# Mutating a minibinder against a tetratricopeptide repeat protein

The target was a tetratricopeptide repeat protein from Nostocales.

Target sequence: MRPYIEPNNAYAYVGRGAASLFLEQYQAAKTDLDKALEITPNIACAHFFRGLTNYFLKDKQGAIADLQKASALFKLEGELEFAQKADNAIQKIQDS

Starting binder sequence: MKTEREILIEKRKERAEAIKKFIDSIIEEDDGELSEERQELLPNIYKILAEDLAALFELLNEQ

The two are predicted to dock like this:
Amino acid sequence: MRPYIEPNNAYAYVGRGAASLFLEQYQAAKTDLDKALEITPNIACAHFFRGLTNYFLKDKQGAIADLQKASALFKLEGELEFAQKADNAIQKIQDS
Amino acid sequence: MKTEREILIEKRKERAEAIKKFIDSIIEEDDGELSEERQELLPNIYKILAEDLAALFELLNEQ
Repeated sequence: MRPYIEPNNAYAYVGRGAASLFLEQYQAAKTDLDKALEITPNIACAHFFRGLTNYFLKDKQGAIADLQKASALFKLEGELEFAQKADNAIQKIQDS
Repeated sequence: MKTEREILIEKRKERAEAIKKFIDSIIEEDDGELSEERQELLPNIYKILAEDLAALFELLNEQ
């Protein structure tokens, strides 16, 4: 890894992971989102996307944990509309 | 509403495919390095994706 040019931006992995999630490629999405969060652990949208991905992979507890982290990070960033979207998703998963 | 729902899902998938191609080209073009200018574009793209995925999640959970 270190001897070659690293992907410098975890956000590229976040973007591809989110697109894969949209295309219902849940395991591919998980792989990219895990990589992104390994590089940069506190990306709000990465936690949001991985939370939804975990839900579709039937990992309800992992989904809730990630969505809670996303909500907290969105609030710190002033993205209150996205924080509400994360909280709504948590509620729907808990009620399912 | 069913036709509108299907149209919205299809449009959002088309957008996701376009975004994926754009991200792939950024990674390939920059030899794995992301320019400062392109780094500034990514937050807006992620915001669009987050809105689209939140909407998709709600549609899928209406079932």

All structures and binding effects described here were inferred by computation, and none was measured.

## 1. L53F and F57N

Together, L53F and F57N were predicted to weaken binding, so the starting design remained the baseline. On binder helix 2, L53 had rested against the target's A18, L21, F22 and F49, and F57 against its L52, Y55, F56, A89, K92 and I93. The mutant could not be placed reliably on the target. Crowding at 53 or the loss of a hydrophobic ring at 57 could have been responsible.

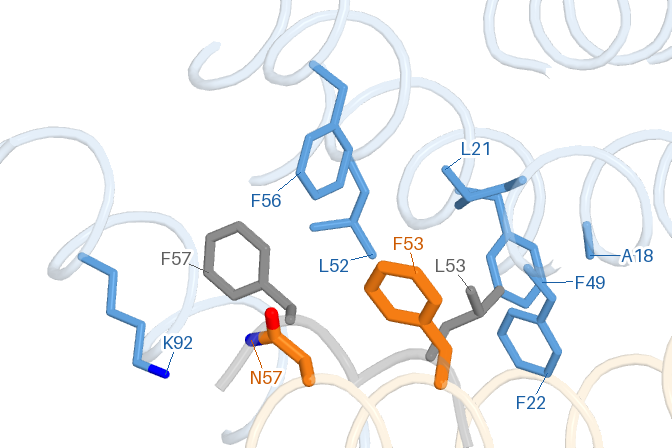
L53F and F57N beside target F22, F49, L52 and F56, with old side chains in gray, new ones in orange and target residues in blue. Dashes in these pictures mark polar contacts in a single prediction; a bond that most other predictions lack is treated as absent in the text.

## 2. K20D, E33I and Y46F

Combining K20D, E33I and Y46F left predicted affinity about the same, and none was kept. Phenylalanine, lacking a hydroxyl, lost the tyrosine's hydrogen bonds to the backbone of target Y11 and A12 but still touched Y11, G15 and C45 and added V14. Those bonds therefore seemed dispensable. Binder residue 20 lost target R16, while loop residue 33 made no lasting contact in either form.

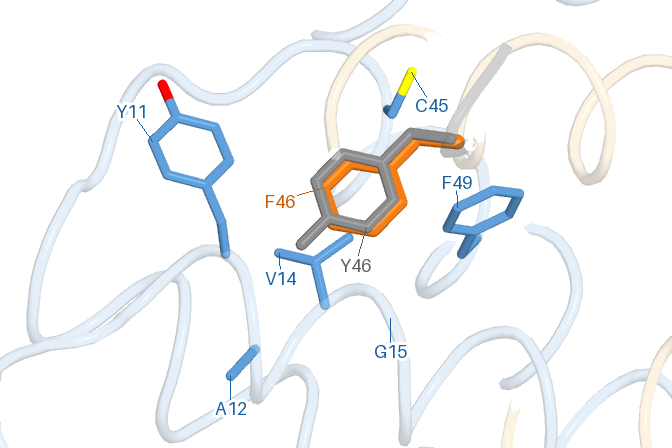
Y46F near target Y11, A12, V14, G15 and C45.

## 3. Y46W

Y46W was computed to be favorable and entered the baseline. Tryptophan gave up the backbone hydrogen bonds and target G15, kept target Y11 and C45, and reached target F49, F74 and F82. Its larger ring system probably filled this aromatic pocket better than tyrosine or phenylalanine did. Elsewhere, binder A16 gained target L23, and binder L42 gained target N8 and A12.

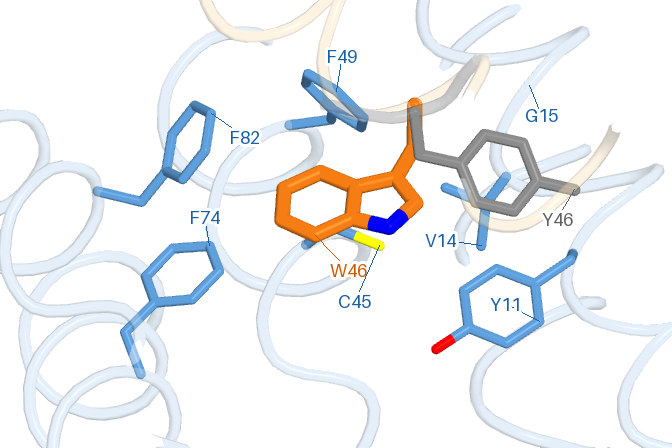
Y46W among target Y11, C45, F49, F74 and F82.

## 4. L34Y

With L34Y, predicted affinity hardly moved, and the baseline stood. Neither side chain at this loop position held a steady contact with the target. A new contact between binder N61 and target K92 brought no evident benefit.

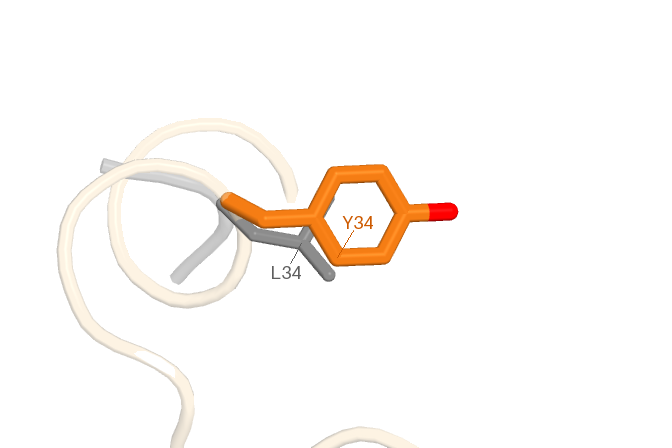
L34Y, with no target residue close enough to draw.

## 5. L8I

L8I was computed to be neutral and was not retained. This helix 1 position had no stable partner on the target before or after, so exchanging two similar hydrophobic side chains presumably left the interface undisturbed.

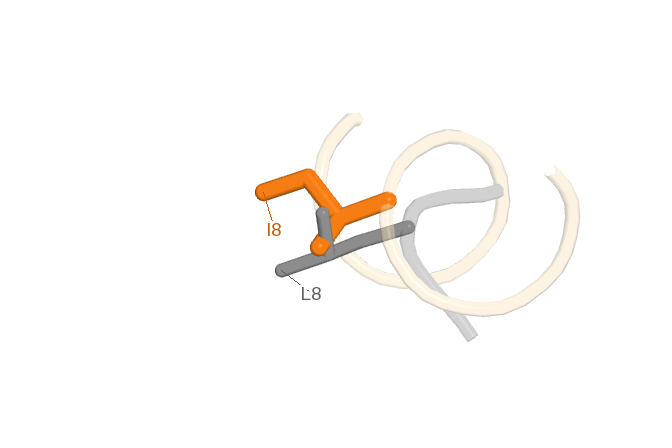
L8I, with no target residue within drawing range.

## 6. I23L

The substitution I23L made little difference to predicted binding and was set aside. From helix 1, leucine touched the same target residues as isoleucine had: A12, G15 and R16. Binder K20 lost target A19, but the site itself seemed indifferent to where the side chain branched.

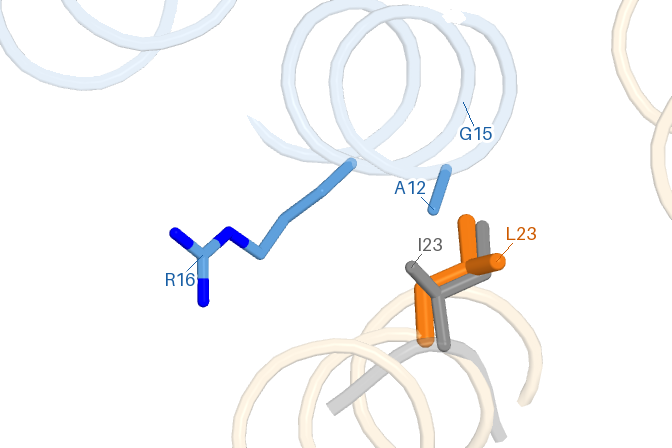
I23L against target A12, G15 and R16.

## 7. Q39M, L42E and L53F

When Q39M, L42E and L53F were combined on helix 2, predicted affinity decreased sharply, and all three were discarded. In the baseline, Q39 touched target N8, L42 touched target N8 and A12, and L53 occupied its hydrophobic patch. No dependable bound arrangement emerged for the mutant. Partly burying a charge at 42 and adding bulk at 53 were both plausible costs, but their effects could not be separated.

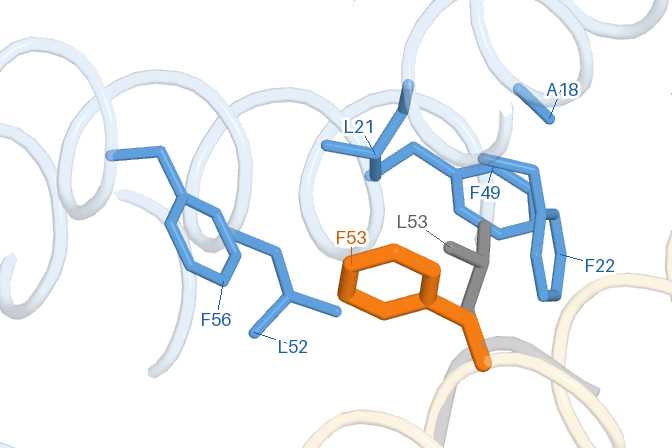
L53F near target A18, L21, F22 and F49.

## 8. Q39R

Q39R had essentially no effect on predicted affinity, so glutamine stayed. It had rested against target N8, which arginine only grazed, while binder L49 picked up target A19. Close contact from position 39 appeared to matter little in this baseline.

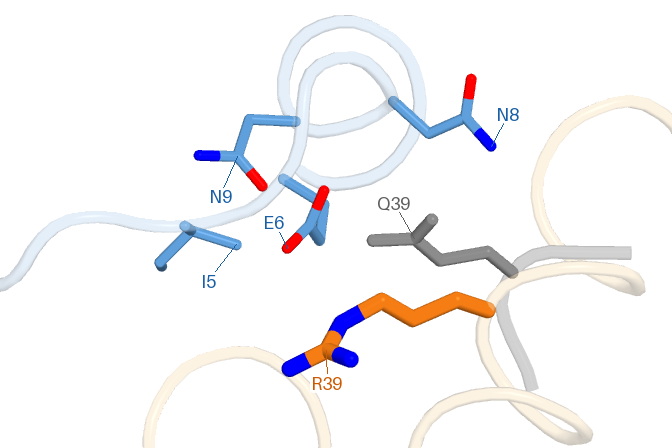
Q39R near target I5, E6, N8 and N9.

## 9. I9L, L34Y and L56Y

The mutant carrying I9L, L34Y and L56Y was predicted to strengthen binding and became the baseline. On helix 1, L9 settled against target F22, which isoleucine had only brushed. On helix 2, Y56 maintained leucine's contact with that same residue, now pairing two aromatic rings. In the loop, Y34 formed a hydrogen bond to target N9. L34Y alone had been neutral, which hinted that its companions mattered, but no single substitution could take the credit.

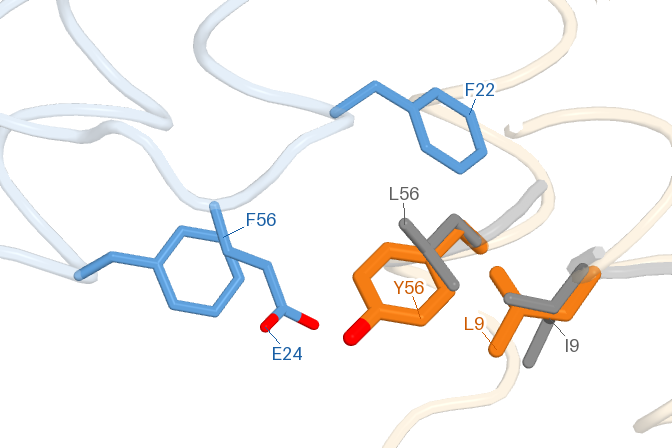
L56Y and I9L around target F22, E24 and F56.

## 10. E17K, A54S and L60F

Predicted binding was largely unchanged by E17K, A54S and L60F, and none was carried forward. Binder residue 17 still touched target L23 despite its reversed charge, and residue 54 still touched target K85. The ring at 60 reached target Y55 as well as F56, a reminder that extra contacts need not raise predicted affinity.

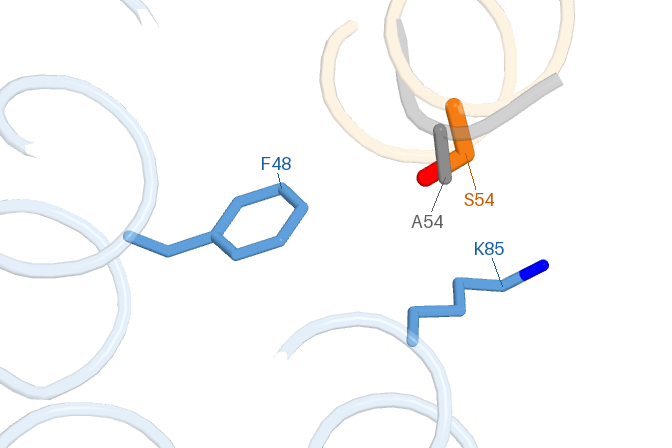
A54S beside target F48 and K85.

## 11. F57M

F57M was computed to be unfavorable, so phenylalanine was retained. Its ring had spanned target L52, Y55, F56, A89, K92 and I93, whereas methionine touched only L52. Binder L53 also traded target A18 for L52. Hydrophobicity alone was apparently insufficient here: a slim, flexible chain could not cover the surface that a broad ring did.

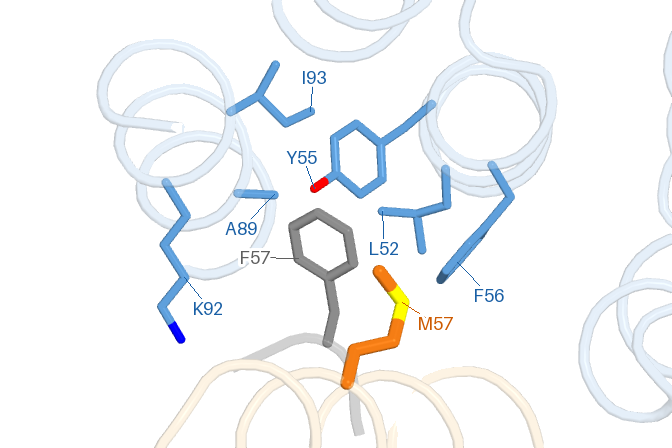
F57M among target L52, Y55, F56, A89, K92 and I93.

## 12. A16L

A16L was predicted to weaken binding greatly and was rejected. The alanine's methyl group, on helix 1, had been tucked against target A19, F22 and L23. With leucine, no trustworthy model of the complex was obtained. Most likely the helices lay too close together to admit the larger side chain.

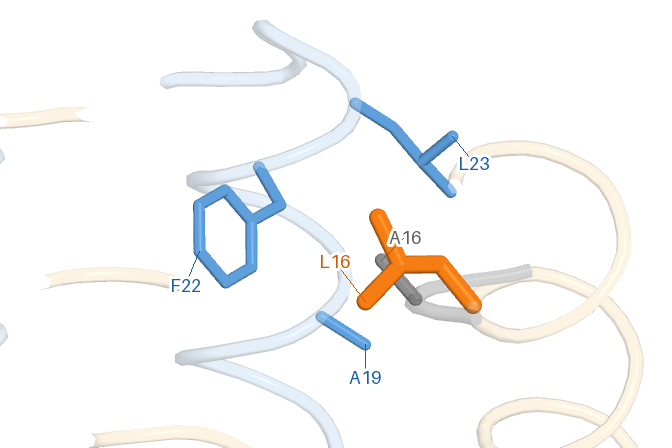
A16L facing target A19, F22 and L23.

## 13. L53F

With L53F on its own, predicted affinity decreased, and the baseline was unchanged. The ring kept target L21 and F22 but exchanged target A18 and F49 for L52 and F56, and binder L9 lost target F22. Phenylalanine seemed too large for the space leucine had occupied. It may therefore have contributed to the losses in mutants 1 and 7.

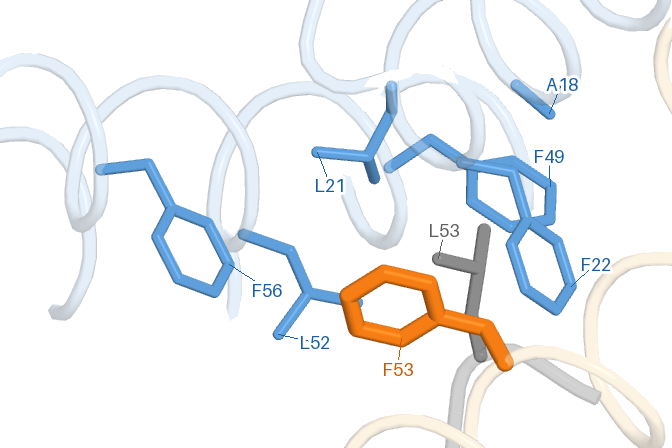
L53F amid target A18, L21, F22, F49, L52 and F56.

## 14. Y34R and L53V

Pairing Y34R with L53V increased predicted affinity, and both joined the baseline. Valine kept target L21, F22 and F49 but no longer reached A18. Arginine lost the hydrogen bond to target N9 and found no steady partner. Elsewhere, binder K20 gained a hydrogen bond to target Q25, and binder K13 and Q39 gained target L23 and N8, respectively, although W46 lost target F49. A smaller residue at 53 may have let the helices seat better, but valine was not tested alone.

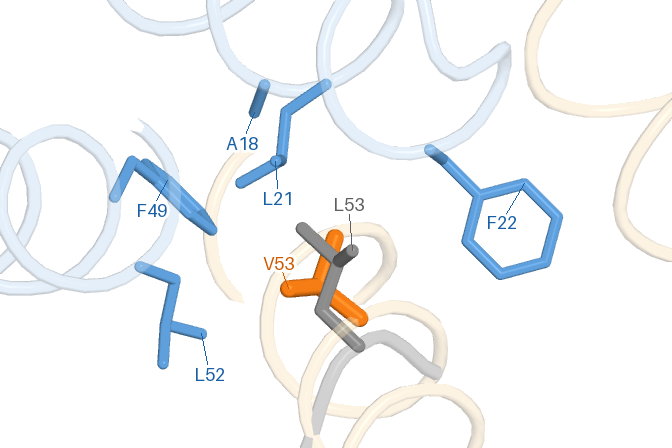
L53V beside target A18, L21, F22 and F49.

## 15. P43E

P43E was predicted to strengthen binding and was adopted. Proline, in helix 2, had only skimmed target N8 and Y11, while glutamate lay against Y11. Binder A16 and E51 lost target F22 and F82, respectively, so contacts alone did not clearly explain the gain. Proline lacks the backbone NH used in helical hydrogen bonds, and replacing it may have steadied the helix.

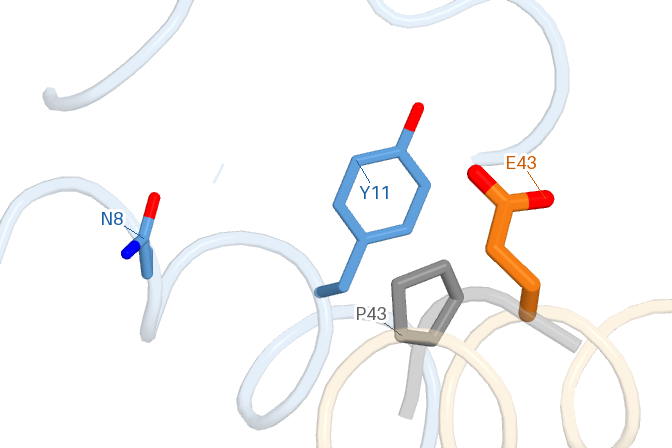
P43E next to target N8 and Y11.

## 16. I23V

I23V left computed binding much as it was, and isoleucine stayed. The shorter valine held target A12 and R16 but lost G15, and binder A16 lost target A19. New contacts from binder I27 to target R16 and from binder R34 to target N8 may have compensated.

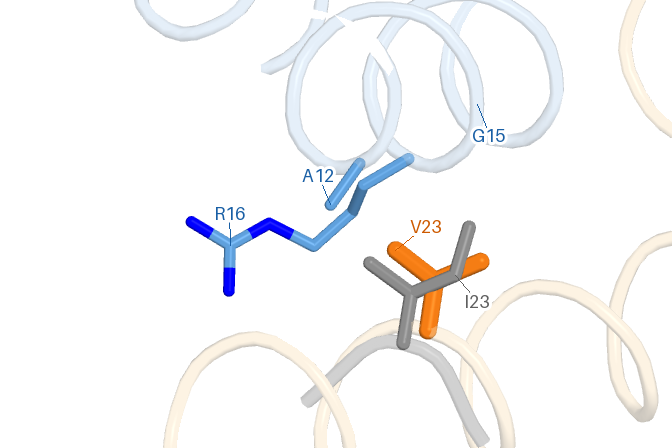
I23V near target A12, G15 and R16.

## 17. I23K

I23K was computed to be roughly neutral and was not kept. The binder shifted on the target, and lysine left target A12, G15 and R16 to touch A19 and hydrogen-bond to Q25. Binder R12 gained a hydrogen bond to the backbone of target F22, and binder I19 joined the interface, while binder L9 and K13 lost contacts. Gains and losses apparently balanced, so a similar outcome concealed a different arrangement.

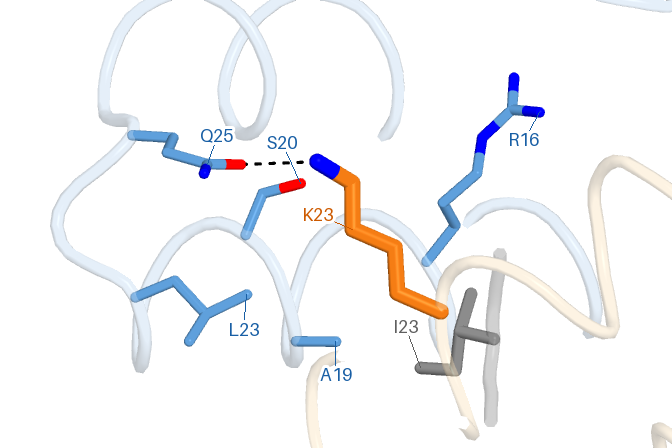
I23K, with the old binder overlaid on the new pose, near target R16, A19, S20, L23 and Q25.

## 18. R12Y

Predicted affinity decreased steeply with R12Y, so arginine remained. Both side chains touched target F22 from helix 1. Around them, binder L9 lost target F22, K20 lost its bond to target Q25, and L49 lost target A19, though other contacts formed. This reshuffling did not readily account for so large a loss.

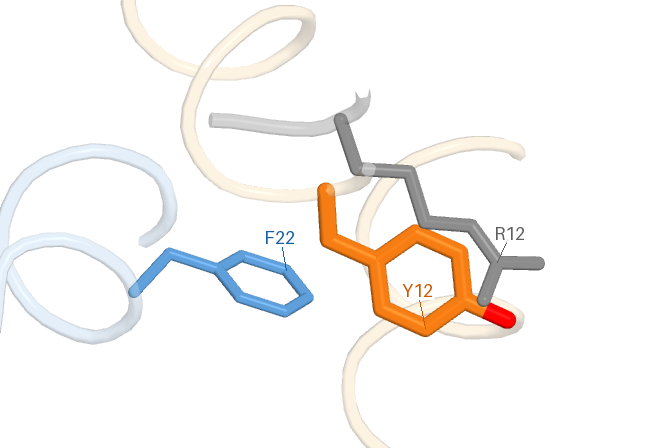
R12Y beside target F22.

## 19. R34Y

R34Y was computed to be favorable and was carried forward. In this baseline, arginine had acquired a salt bridge to target E6. Tyrosine gave that up and rested against target N8, which also gained hydrogen bonds from binder Q39 and the backbone of binder S35. The ring may have helped organize the loop around that asparagine. Because tyrosine had offered no advantage over leucine in mutant 4, its value probably depended on the surrounding design and on the residue it replaced.

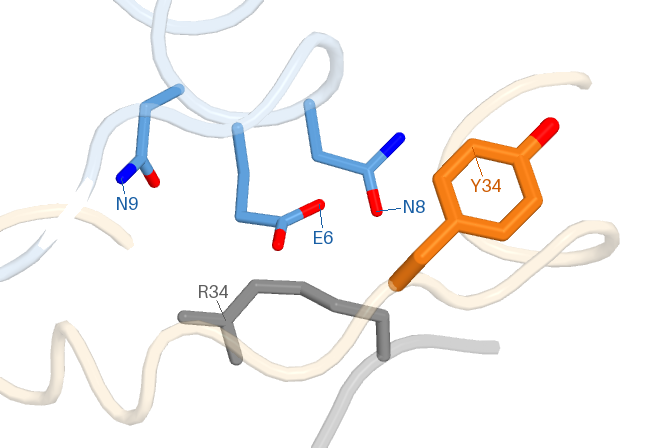
R34Y near target E6, N8 and N9.

## The final design and what the target wants

Mutant 19 was the best design overall. It carried I9L, L34Y, P43E, Y46W, L53V and L56Y, had a confidently modelled interface, and was predicted to bind far more strongly than the starting design.

Final binder sequence: MKTEREILLEKRKERAEAIKKFIDSIIEEDDGEYSEERQELLENIWKILAEDVAAYFELLNEQ

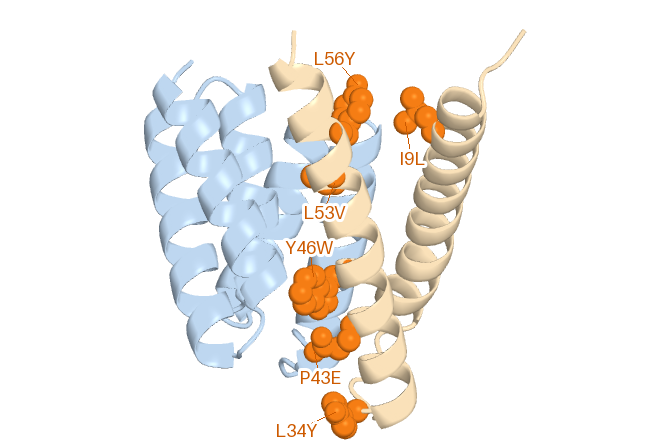
The whole final complex, with the target in pale blue, the binder in pale orange and side chains that differ from the start as orange spheres.

The predictions favored two large aromatic anchors on binder helix 2: tryptophan at 46, in the pocket formed by target Y11, C45, F49, F74 and F82, and phenylalanine at 57, across the patch around target L52, Y55 and F56. Between them, position 53 suited a compact aliphatic residue such as valine or leucine. On helix 1, they favored a small alanine at 16 and arginine at 12, with binder L9, R12 and Y56 gathered around target F22.

Toward the edges, the predictions preferred glutamate to proline at 43 and, in the final context, tyrosine at 34 beside target N8. Modelled salt bridges joined binder D24, K47, E51 and E58 to target R16, E79, K85 and K92, respectively, although no substitution tested them. Binder positions 8 and 23 tolerated each replacement tried, and 39 accepted arginine.

The changes predicted to weaken binding were added bulk at 16 or 53, loss of the ring at 57, and tyrosine at 12. Overall, the predictions favored matching each side chain to the room available, with broad rings at the two anchors and small residues where the helices approached closely.